A surface that mixes charged, polar and aromatic groups asks a binder to cover its greasy patches while repaying the polar groups for the water they lose. Here that surface belongs to a VOC domain-containing protein from Betaproteobacteria, and the binder is a nanobody. Every structure and outcome below is a computational prediction, and none comes from an experiment.

Target sequence: MAKKIRSPLQGLCIFAKNVKQVSLFYQQALGLKVQASDKTHDLLVGQDHEVVVHAISKAYAQSIEIESPPKCRDDAAMKPTFVVDDLEVVRAAAKANGGYLKPMKQAWRIRGYVVLDGWDPEGNVVQFKQVDG

Starting nanobody: QVKLEESGGGLVQAGGSLRLSCAASGSLSSISAIGWFRQAPGKEREFVADIDWFIGIPYYADSVKGRFTIYRDNYKNTVYLQMNSLKPEDTAVYYCNAEDLLNDADYWGQGTQVTVSS

Here is the predicted structure of the unmutated complex.
């Protein structure tokens, strides 16, 4: 069995009320694979990064109301950013799992990317970038 | 195999303050929250407050919000409940609780009596 030299991973931990639903969104939107899983988390891995979707306590989870469809959270201090091959794959993942990607007419172009904001099924804001033509 | 040891209960006048401590030991790697419940005579055990152990967010029952503060000492695995502006209706046995989402289990201390005199 050949060993690969492991590159340093950049990571993000996303706390979620519904770990499974949020995890599926990121798997489908980013093409990530589940490397490890238990009742409290999924570890999602890509080539150069990982995303952990992790549970929160029962009391904290009960304090959070998720609208249907989910509303963008006002209190986010961070906006994670991912480069994707095709923004329409992200839109399909949002449709399938309860997230949202803004319409293409709201995209802006910067540093060689077409950029759109969206949010995951629990309203966490995420920025998605596609290489500009 | 989580062990919880409460302390700090006692008798106090209405309007007074007490601080409860819960020292946690044992296998804590799967614990998702540590906090407090209370039970008055003839009543069901009710939630008071806890701290999410993953992200560190406190949460309070409506009846104690603004009067009680829960916080932890990360160096000692100890959770504190600062109880201010105590009322006779706060009289109860207070139990430390550790929630274990991974194993779908709860661990309980032996309880400490809080009595608030009018």
């Amino acid at each position: 069995m050949a060993k690969k030299i492991r590159s340093p991973l950049q990571g993000l931990c996303i706390f979620a009320k519904n770990v499974k639903q949020v995890s599926l969104f990121y798997q489908q939107a980013l093409g990530l694979k589940v490397q490890a899983s238990d009742k409290t988390h999924d570890l999602l891995v890509g080539q150069d990064h990982e995303v952990v979707v992790h549970a929160i306590s029962k009391a904290y989870a009960q304090s959070i109301e998720i609208e249907s469809p989910p509303k963008c959270r006002d209190d986010a201090a961070m906006k994670p950013t991912f480069v994707v091959d095709d923004l329409e794959v992200v839109r399909a993942a949002a449709k399938a799992n309860g997230g949202y990607l803004k319409p293409m007419k709201q995209a802006w172009r910067i540093r060689g990317y077409v950029v759109l904001d969206g949010w995951d099924p629990e309203g966490n804001v995420v920025q998605f970038k596609q290489v500009d033509g | 195999q989580v062990k919880l040891e409460e302390s700090g209960g006692g008798l106090v006048q209405a309007g007074g303050s007490l601080r409860l401590s819960c020292a946690a030991s044992g296998s804590l790697s799967s614990i998702s929250a540590i906090g407090w419940f209370r039970q008055a005579p003839g009543k069901e055990r009710e939630f008071v407050a806890d701290i999410d152990w993953f992200i560190g967010i406190p949460y309070y029952a409506d009846s104690v919000k603004g009067r009680f503060t829960i916080y932890r000492d990360n160096y000692k695995n100890t959770v504190y409940l600062q109880m201010n502006s105590l009322k006779p209706e706060d009289t109860a046995v207070y139990y430390c609780n550790a929630e274990d989402l991974l194993n779908d289990a709860d661990y309980w201390g032996q309880g400490t009596q809080v009595t608030v005199s009018s």

Numbering is sequential along each chain, without an antibody scheme, and residues belong to the binder unless marked as the target's. The site comprises target F15 on a strand, the polar target stretch D38 to H41, and target H54 to S63, which runs from a strand through a loop into a helix. At the start, CDR2 lies along this last segment, CDR3 reaches target D38, T40 and K58, and framework F47 meets target A59. Each variant is made from the best design so far, called the parent.

The first variant, D52Q/F54I/Y59I/L101Y, is a far poorer predicted binder than the starting design. In the parent, D52 hydrogen-bonds to target S57, F54 covers target T40 and H54 to I56, and Y59 and L101 rest against the target helix. Lengthening the hydrogen-bonding side chain while removing a neighbouring ring may spoil the fit of CDR2, but the variant has no reliable pose in which to check this.

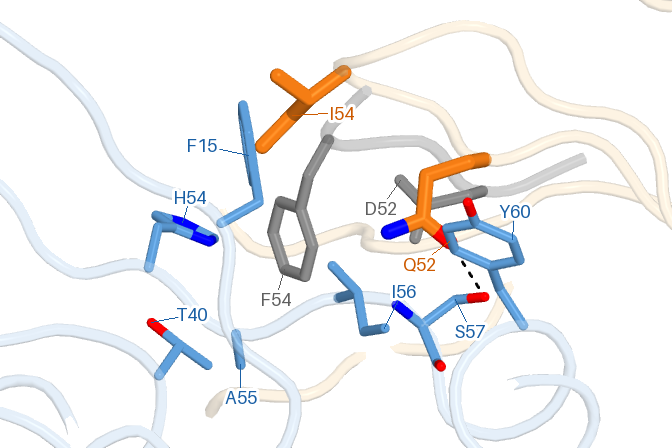
D52Q and F54I near target T40 and H54 to S57, with old side chains in gray, new ones in orange and target residues in blue. Here and below, any dashes link polar atoms that lie close in one sampled model; only those that persist from model to model count as bonds in the text.

I31N/D52M/F54R/Y59F comes out ahead in the prediction and becomes the parent. The nanobody shifts. M52 gives up the aspartate's hydrogen bonds and only grazes the target, while R54 has no steady partner. In exchange, N31 in CDR1 reaches target T40, and F59 settles against target F15, I56 and Y60, a nonpolar setting that suits a phenyl ring. Framework F37 and F47 gain contacts on the target helix, as I55, I57 and L101 lose theirs. Better aromatic packing may outweigh the losses, though no single replacement can take the credit.

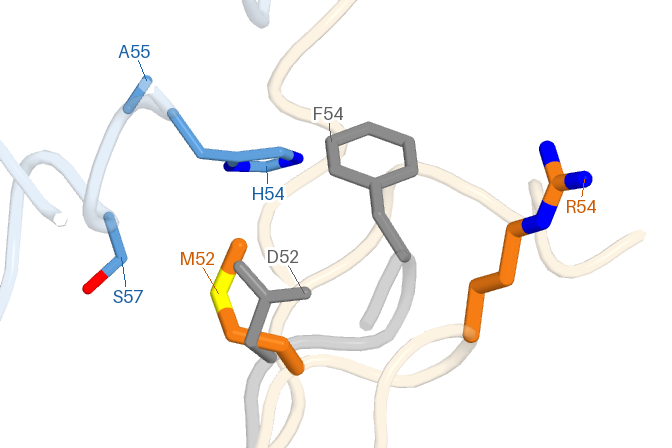
F54R and D52M beside target H54, A55 and S57, with the old binder laid onto the new pose.

M52K/I55L/E99Q/L102Y is predicted to be severely damaging. The parent's E99 hydrogen-bonds to the backbone of target K58 and A59, where the helix begins. Exposed amide groups at a helix start generally welcome a negative charge, which glutamine lacks. That is one possible cause, alongside a new charge at position 52 and altered shapes next to target F15 and K39. The variant cannot be placed with confidence.

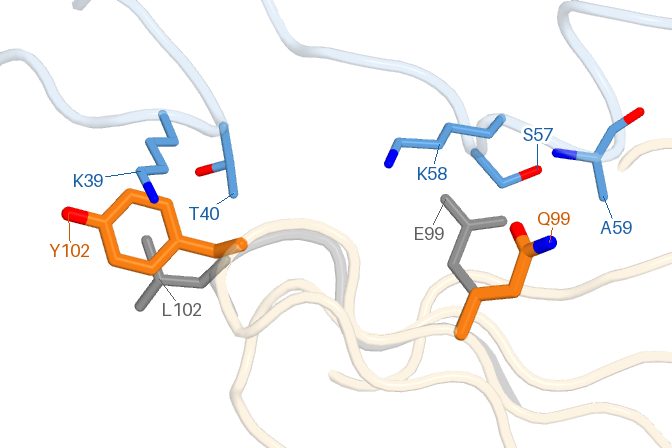
L102Y and E99Q on the earlier design's pose, near target K39, T40 and S57 to A59.

E99Y alone is predicted to destabilize the complex greatly. No dependable pose remains, and this time the loss belongs to one position. The glutamate fits against target S57 and K58 while accepting backbone hydrogen bonds, so a bulky, neutral ring presumably sacrifices the favourable charge, crowds the helix start, or both.

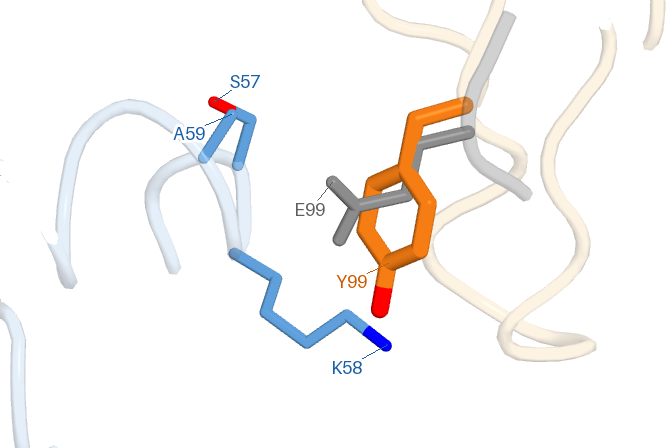
E99Y beside target S57, K58 and A59.

With A33E/F59Q/E99Q/L102G, the design falls far behind in the prediction. Its placement is uncertain, but the parent shows what is at stake. Position 99 again loses its acid, a polar amide replaces the ring against target F15, I56 and Y60, and glycine removes the side chain touching target K39 and T40. Glutamate may also be too large where A33 brushes target S57.

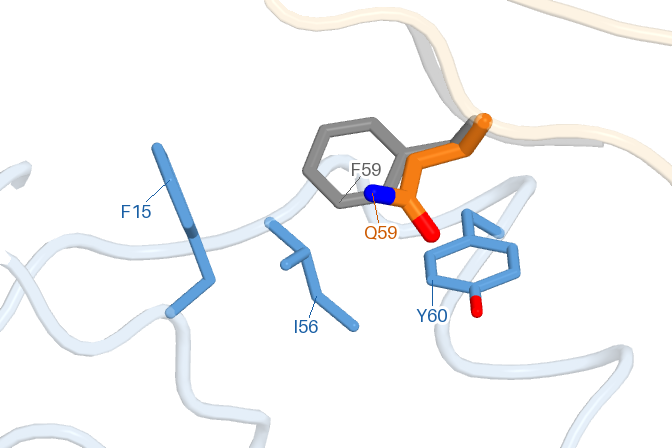
F59Q on the earlier design's pose, with target F15, I56 and Y60.

M52D/F59Y/L101T/L102E is a much poorer predicted binder. Positions 52 and 59 return to their starting residues, and two CDR3 leucines become polar. In the parent, L101 lies on target A55 and S57, and L102 on target K39 and T40. Every replacement adds polarity, which could weaken packing overall, but without a trustworthy pose this remains a guess.

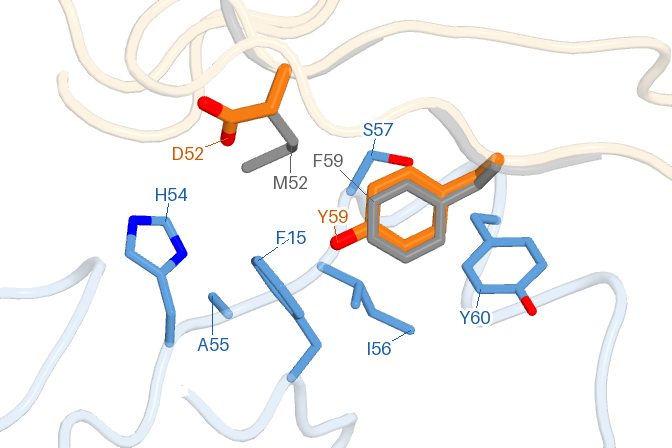
F59Y and M52D on the earlier design's pose, near target F15, H54 to S57 and Y60.

For A33S/D50S/F59L/L102Q, the prediction is a large loss, with no settled pose. The parent's D50 hydrogen-bonds to target S57, and a shorter serine may not reach. Leucine keeps position 59 nonpolar but lacks a flat face to offer target Y60. Neither effect can be separated from the added polarity at positions 33 and 102.

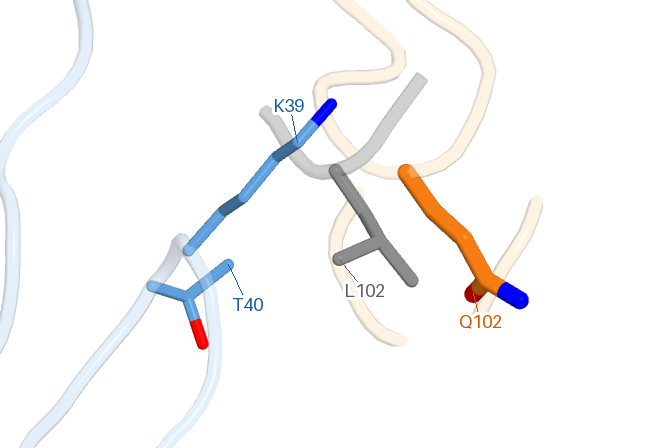
L102Q on the earlier design's pose, beside target K39 and T40.

N31I/M52D/I55P/F59Y comes out far behind the parent in the prediction. Three replacements restore starting residues, including at the positions touching target T40 and Y60. Proline replaces an isoleucine that contacts target F15, and it also restricts the backbone, so CDR2 may change shape. The new contacts are too uncertain to read.

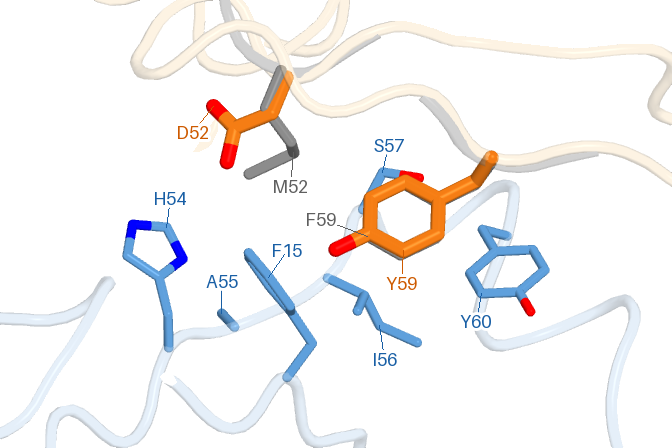
F59Y and M52D near target F15, H54 to S57 and Y60, with the variant laid onto the earlier design's pose.

D50R/L101R/L102I/D104K is predicted to be highly damaging. In the parent, D104 forms salt bridges with target K39 and K58, and D50 bonds to target S57. The variant reverses both charges and adds another arginine. Repulsion from the target's lysines is a natural explanation, although no credible pose is available to confirm it.

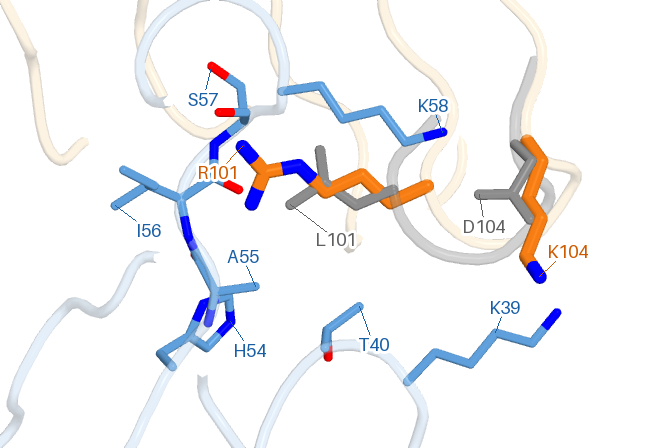
L101R and D104K on the earlier design's pose, near target K39, T40 and H54 to K58.

N31I/M52D/W53L/F59Y is predicted to destabilize the complex sharply. The binder moves: D52 regains a hydrogen bond to the backbone of target S57, Y59 returns to target A59 and S63, and R54 finds target F15 and H54. Meanwhile position 31 leaves target T40, and F37 and F47 lose the helix contacts they had gained. Position 53 has no steady contact either way. The new hydrogen bonds apparently do not repay the lost packing.

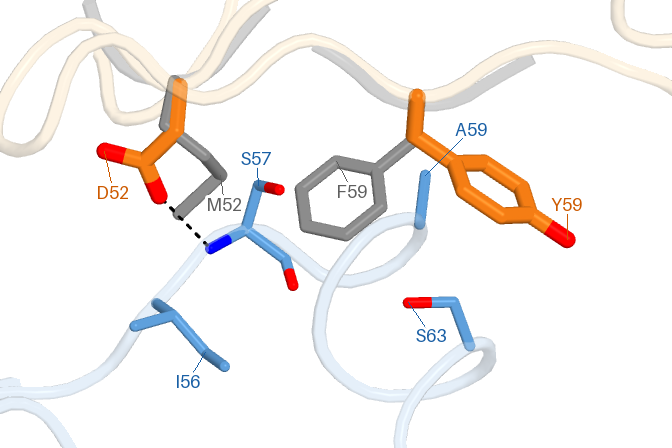
F59Y and M52D with target I56, S57, A59 and S63, the old binder laid onto the new pose.

W53I/G56W/E99D/L101Y is a better predicted binder, and all four replacements are carried forward. The shorter D99 trades backbone hydrogen bonds for a salt bridge with target K58. Y101 hydrogen-bonds to that lysine's backbone, lies against target T40 and K58, and bonds to target K39 through its own backbone. N31 gains a hydrogen bond to target T40 and M52 closes onto target H54 and I56, while F59 leaves target F15 and L102 leaves target T40. Neither I53 nor W56 steadily touches the target, which suggests, without proving, that the gain comes from CDR3.

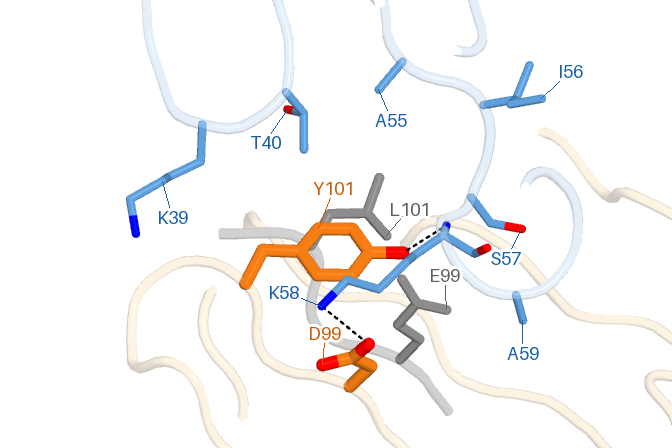
L101Y and E99D among target K39, T40 and A55 to A59.

N31I/F59Y/Y101L/L102E is predicted to be tolerated, finishing about level with the parent, which is kept. Y59 holds the same contacts as phenylalanine, so its hydroxyl is acceptable in this setting, and E102 only skims target K39, as leucine did. Yet the hydrogen bonds of N31 and Y101 disappear, along with the contact of I55 with target F15 and the salt bridges from D99 to target K58 and D104 to target K39. The contacts do not explain why this costs so little.

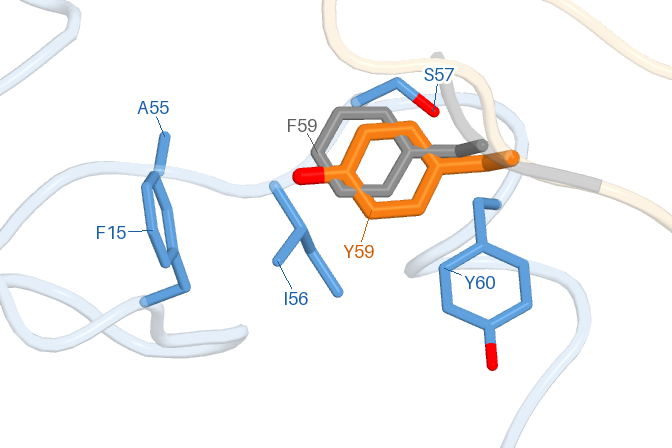
F59Y beside target F15, A55 to S57 and Y60.

The single replacement S32V is predicted to be advantageous and joins the parent. Neither serine nor valine makes steady contact with the target, so the interface offers no direct explanation. The branched valine might help to hold CDR1 in shape.

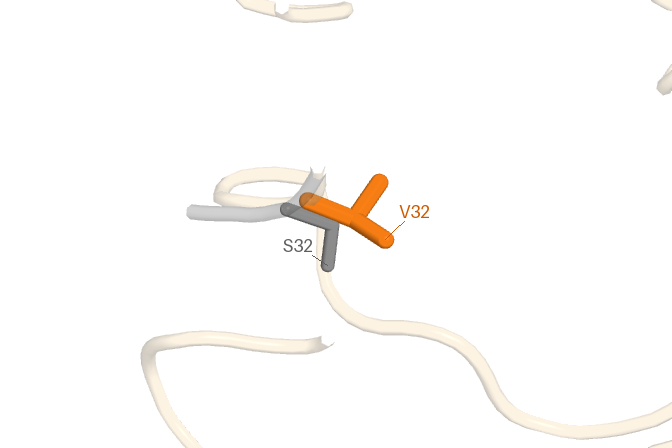
S32V, with no target residue close enough to be drawn.

A33E/I57P/F59H/Y101R falls far behind in the prediction. The parent's F59 rests on target I56, S57 and Y60, where histidine would be more polar, and Y101 spans target T40 and K58, where arginine would bring positive charge near a lysine. A33 and I57 make only glancing contacts, but glutamate could crowd and proline could bend the loop. With no clear pose, the blame stays shared.

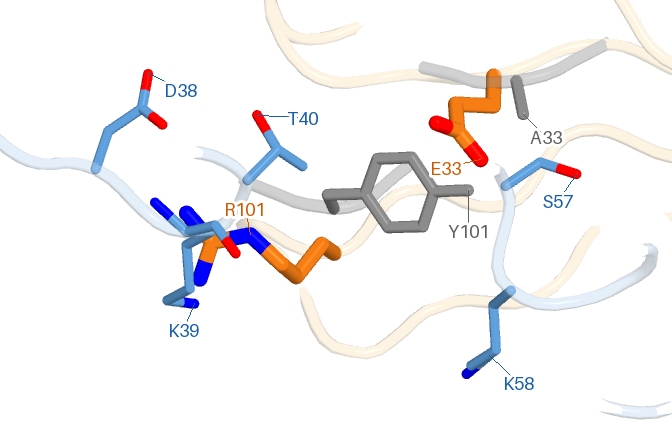
Y101R and A33E on the earlier design's pose, near target D38 to T40, S57 and K58.

D50I/I55L/F59A/Y101M is a far poorer predicted binder, and its position on the target is unresolved. It removes the side chains that hydrogen-bond to target S57 and the backbone of target K58, cuts the ring at position 59 to a methyl group, and reshapes the contact with target F15 and H54. Losing several supports together is probably too much.

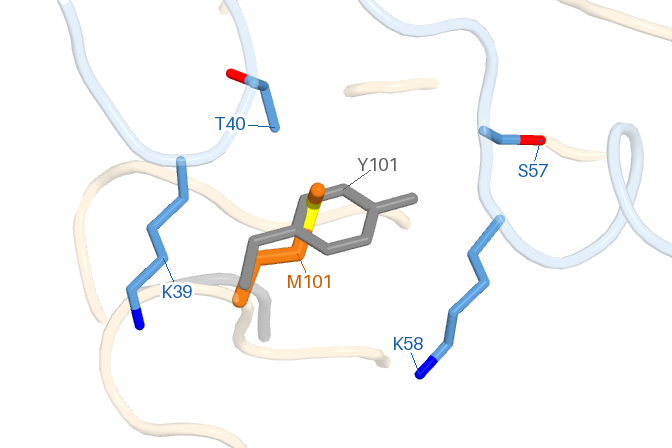
Y101M on the earlier design's pose, with target K39, T40, S57 and K58.

The best design overall is the S32V variant, which carries I31N/S32V/D52M/W53I/F54R/G56W/Y59F/E99D/L101Y relative to the start. It is a far better predicted binder than the starting nanobody, and its interface is modelled with moderate confidence.

Final sequence: QVKLEESGGGLVQAGGSLRLSCAASGSLSSNVAIGWFRQAPGKEREFVADIMIRIWIPFYADSVKGRFTIYRDNYKNTVYLQMNSLKPEDTAVYYCNADDYLNDADYWGQGTQVTVSS

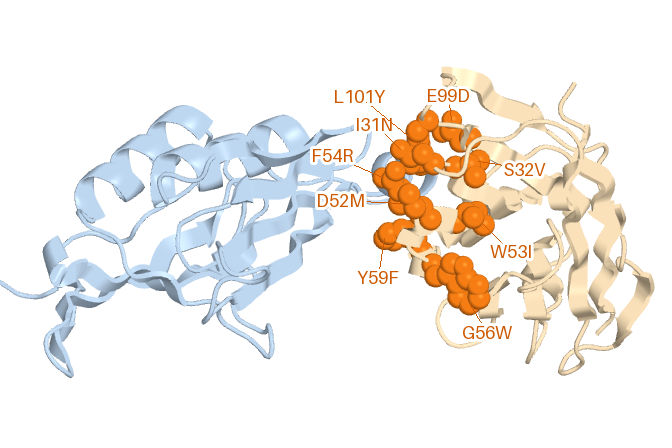
The final complex, with the target in pale blue, the binder in pale orange and side chains that differ from the start as orange spheres.

The predictions favor a binder that meets the target's lysines and serine with acids: D99 at target K58, D104 at target K39 and D50 at target S57. Beside these they favor nonpolar packing, with an aromatic ring at position 59 against target I56 and Y60, F37 and F47 on the target helix, M52 over target H54 and I56, and I55 on target F15. In the final model N31 hydrogen-bonds to target T40, R54 pairs with target D38, and Y101 bonds to the backbone of target K58, although positions 31, 101 and 102 show some latitude. Valine is preferred to serine at position 32.

The clearest thing to avoid is tyrosine in place of the acid at position 99. Evidence from combined replacements also argues against glutamine there, against positive charge facing the target's lysines, against small, aliphatic or strongly polar residues at position 59, and against proline in CDR2.